Side-chain recognition in a minibinder against an S33 serine aminopeptidase

The target was an S33 family serine aminopeptidase from Actinocrispum wychmicini.

Target sequence: MWIRTPRGPGLAAELRKARGEAIVVMAHGFCDNRHSFGRFDQLADGFAAAGYDVLTFDFSGCGQSDPDVITVANEVEDLTAILGHVRELGYRRIGLYGHSLGGTISLKAYDGTPETIVLTGTPTDAINYDWRAYYGERRYQRLQDEGVLRIGPWTLTHQSLRDFEEFDQHALLSQVKCPVLLVHGGDWEERSLARISQKGMPLLPAGSRMEILEDAAHSFKDDIPRLLATAVNWYAEHMPLP

Starting binder: MKTLEELVIDVASKYSFKSFDELIKLVKENSESNGIEFSDDEIDEAIDEVIDKLMEYIEDHAFNRVILK

All structures and binding changes described here were computed, and none was measured at the bench.

The first design carried D48S/M55L, both in the binder's third helix. D48 formed a salt bridge with target R139 and a hydrogen bond to the G152 backbone, while M55 lay against target F37 and W154. Computed binding went down. L55 kept both aromatic partners and added target C31, but S48 only grazed its neighbours. The lost salt bridge was the likelier cause, although neither mutation was tested alone.

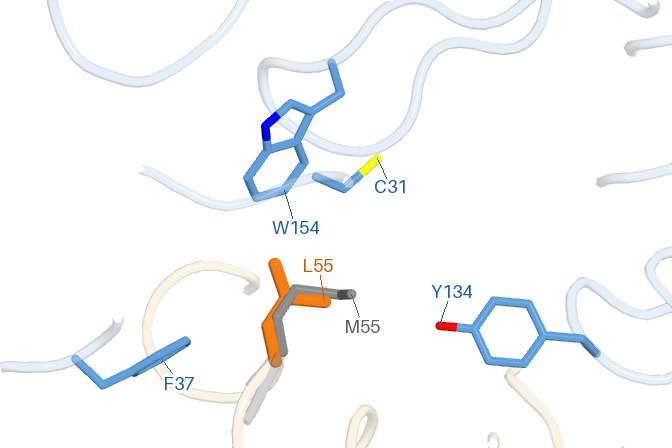
M55L among target C31, F37, Y134 and W154, with the old side chain gray, the new one orange and target residues blue. Each close-up shows one of several predicted models, with close polar atoms joined by dashes; some don't hold up in repeat predictions, and the text doesn't count them.

The starting binder remained the incumbent and received F20D/I47Q. F20, in the second helix, nestled against target Y134, Y135 and R139 and shared a backbone hydrogen bond with Y134; I47, in the third, just brushed R139. The design ranked far lower in silico and could not be reliably placed on the target. Exchanging a well-packed ring for a small charged group probably did most of the damage.

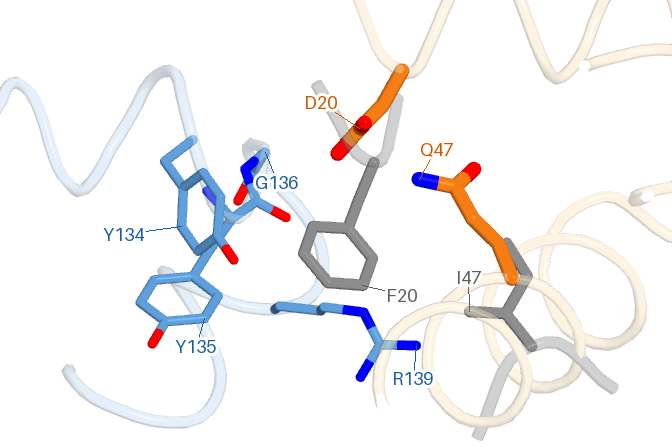
F20D/I47Q laid onto the earlier pose, near target Y134, Y135, G136 and R139.

D40N removed a third-helix charge that lay at the edge of contact with target R138. Computed binding held steady. The asparagine was just as peripheral, suggesting that this acid had contributed little despite the nearby arginine.

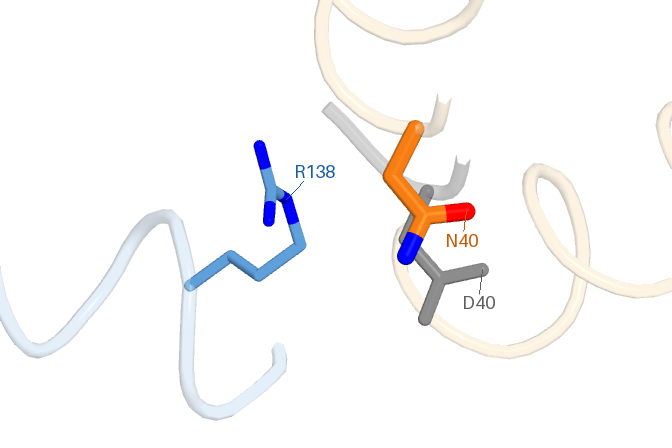
D40N beside target R138.

G35S/V66Q altered a loop glycine with no lasting target contact and a valine at the end of the third helix. V66 rested on target A133 and Y134 and made a backbone hydrogen bond with D130. The predicted rank hardly moved, and the incumbent stayed. S35 remained off the interface, while Q66 lost the packing but kept the hydrogen bond, so the valine side chain appeared dispensable.

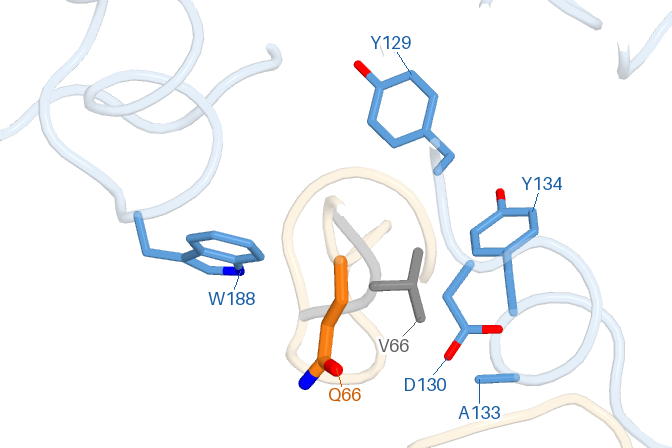
V66Q near target Y129, D130, A133, Y134 and W188.

L54I exchanged a third-helix leucine, which had no persistent contact with the target, for its isomer. This design outperformed the incumbent in silico and replaced it. I54 merely skimmed target F37, but new packing appeared elsewhere: binder S19 on target Y134, F20 on I151, and D48 on G152. The benefit was probably indirect, perhaps a change in how the binder's helices sat together.

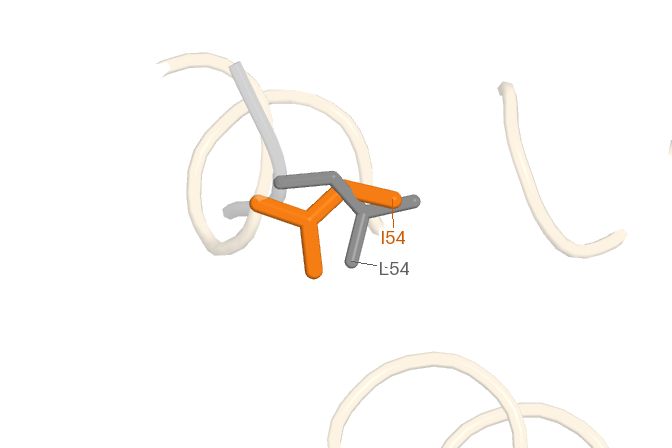
L54I, with no target residue close enough to be drawn.

I54F put a ring at the same position, where isoleucine only skimmed target F37. Down went computed binding, and I54 was retained. F54 came no closer to real contact, while binder M55 lost target W154 and binder F63 lost Y129, despite some new packing elsewhere. The extra bulk may have unsettled the helix's fit.

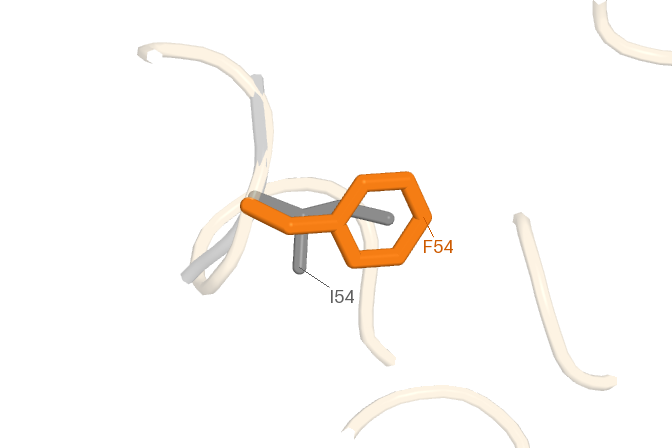
I54F, with no target residue near enough to appear.

A62N replaced a small third-helix side chain that sat against target Y134. The design underperformed in silico. N62 left Y134 and only brushed target W188. Binder R65 found target Y129 and W131, but S19 lost its contact with Y134 and F20 lost its backbone bond to it. A larger, polar group apparently could not fit beside this tyrosine without shifting the binder.

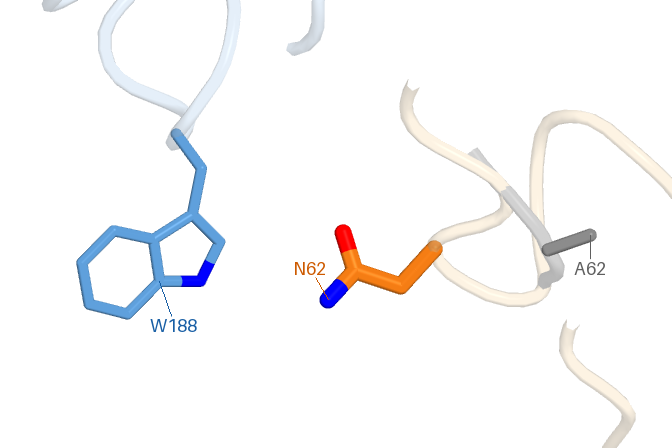
A62N near target W188, with the old binder laid onto the new pose.

E59Q neutralized a third-helix glutamate that packed against and hydrogen-bonded to target H218 but lay close to the like-charged D32. Computed binding was essentially unchanged, and the mutation was not kept. Q59 bonded to the backbone of target F30 instead. Relief from repulsion may have offset the loss of the histidine contacts.

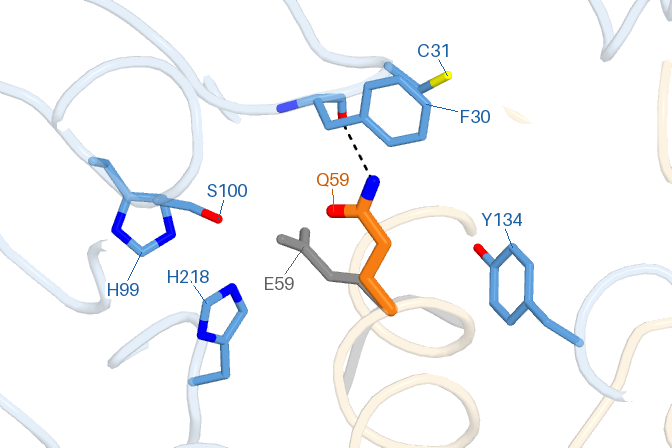
E59Q among target F30, C31, H99, S100, Y134 and H218.

F20I/I58F moved an aromatic ring from the second helix to the third. Both original residues touched target Y134, and F20 also reached Y135, R139 and I151. The pair ranked lower in the predictions. F58 still met Y134, but I20 kept only Y135 and R139, and the backbone bonds from binder 20 to target Y134 and binder 66 to target D130 disappeared. Isoleucine probably filled the space at 20 less well, though F58 may have shared the blame.

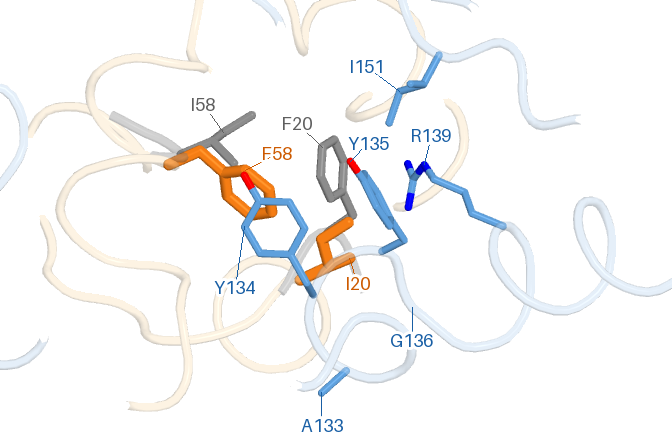
F20I/I58F with target A133, Y134, Y135, G136, R139 and I151.

E59R/F63Y reversed the charge near target D32 and H218 and added a hydroxyl to the third-helix ring that lay against target Y129, W131 and Y134. Computed binding went down. R59 hydrogen-bonded to H218 but formed no salt bridge with D32. Y63 lost Y129, and binder D60 lost its bond to the target S219 backbone. Either the long arginine or the hydroxyl could have spoiled the fit.

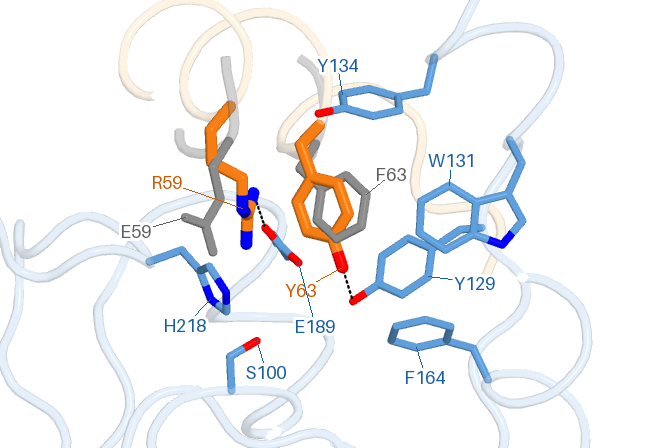
E59R/F63Y among target S100, Y129, W131, Y134, F164, E189 and H218.

E56I replaced a third-helix glutamate that formed a salt bridge with target R39 and packed along F37, R39 and K221. In silico the design ranked level with the incumbent, which stayed in place. I56 preserved all three packing contacts and added target S219. Nonpolar contact seemed able to stand in for this salt bridge.

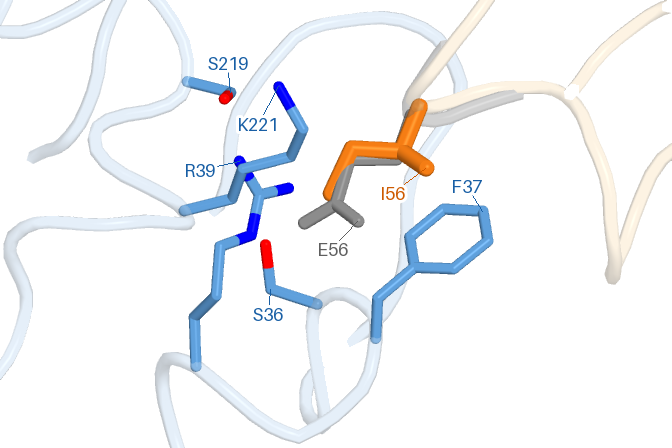
E56I near target S36, F37, R39, S219 and K221.

I51E introduced an acid where a third-helix isoleucine leaned on target W154. Computed binding went down sharply. E51 gained a salt bridge with target R139, a hydrogen bond to the G152 backbone and contact with I151, but it left W154, and binder F20 lost I151. The new polar bonds probably could not repay the cost of stripping water from a carboxylate and giving up hydrophobic packing.

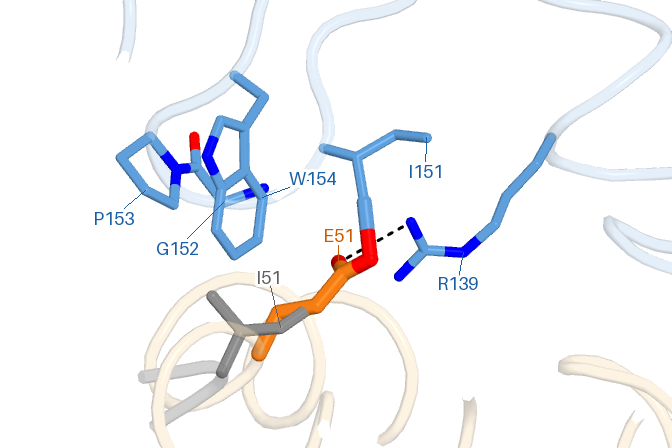
I51E beside target R139, I151, G152, P153 and W154.

D48K/N64E changed two charges on the third helix. D48 paired with target R139 and bonded to the G152 backbone, while N64 lay against target D187. The design ranked far lower in silico, with no dependable bound arrangement. Each mutation would have placed like charges together, lysine by R139 and glutamate by D187, so either could have been responsible.

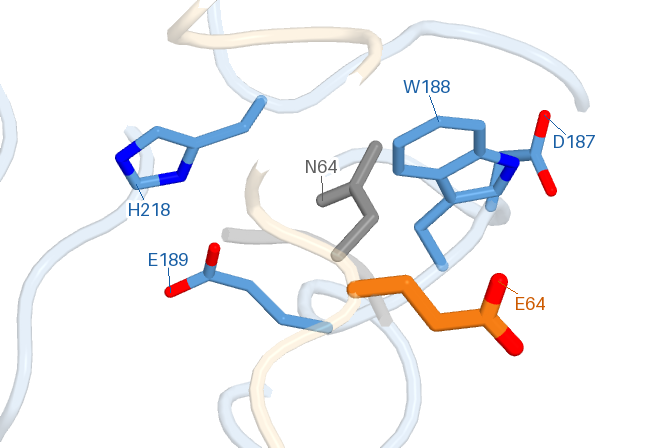
N64E near target D187, W188, E189 and H218.

S19M/D60Y enlarged a loop serine that touched target Y134 and a third-helix aspartate that held target K221 by a salt bridge and S219 through side-chain and backbone hydrogen bonds. It underperformed by a wide margin in silico, and its position on the target was uncertain. Tyrosine could not have reproduced that polar network, and crowding by methionine may have added to the loss.

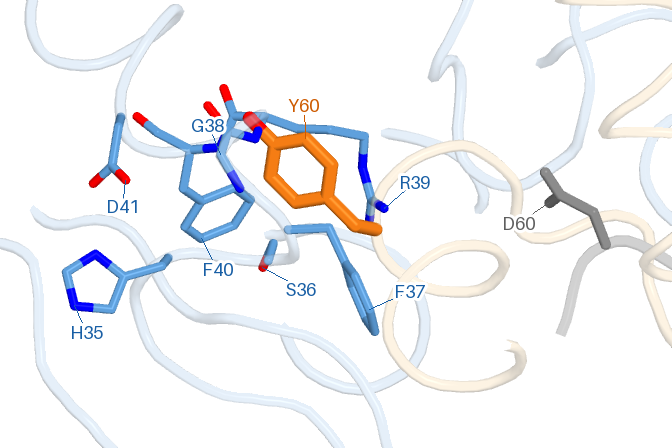
D60Y laid onto the earlier pose, near target H35, S36, F37, G38, R39, F40 and D41.

F63M/V66A trimmed two residues near the end of the third helix. F63 lay against target Y129, W131 and Y134, and V66 against A133 and Y134. Computed binding went up greatly, and this design became the incumbent. M63 kept all three aromatic partners, while A66 gave up A133 but retained Y134 and the backbone bond to target D130. The contacts did not explain so large a gain. Flexible methionine and compact alanine may have let the helix settle more comfortably, but their effects were not separated.

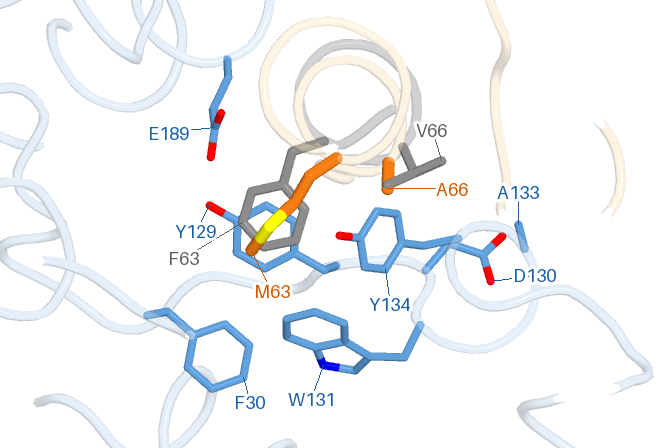
F63M/V66A among target F30, Y129, D130, W131, A133, Y134 and E189.

The best design overall carried L54I/F63M/V66A. It ranked far higher in silico than the starting binder, and its interface was predicted with confidence.

Final binder: MKTLEELVIDVASKYSFKSFDELIKLVKENSESNGIEFSDDEIDEAIDEVIDKIMEYIEDHAMNRAILK

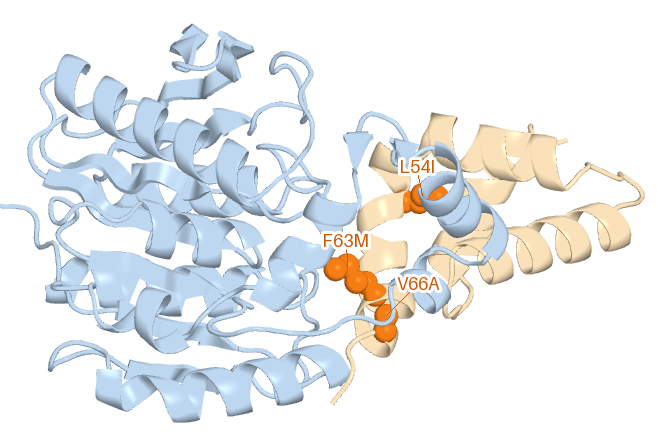
The final complex, with the target pale blue, the binder pale orange and the side chains that differ from the start as orange spheres.

The predictions favored a binder that covered this target's aromatic residues with closely fitting nonpolar groups. Binder F20, I58 and a small A62 surrounded target Y134, while I51 and M55 covered W154 and, in the case of M55, F37. Methionine at 63 together with alanine at 66 best suited the Y129, W131 and Y134 patch, with the binder backbone at 66 and 68 bonding to target D130 and N128. Isoleucine was preferred at 54, although it hardly met the target.

Around this core, the models favored keeping acids at binder 48 and 60, facing target R139 and K221, and a neutral residue at 64 beside target D187, though that evidence came from paired mutations. The charges at binder 40, 56 and 59 could each be removed with little predicted effect. The changes to avoid were an acid at 51, a ring at 54, a larger polar group at 62 and, probably, loss of the ring at 20 or new charges facing their like on the target.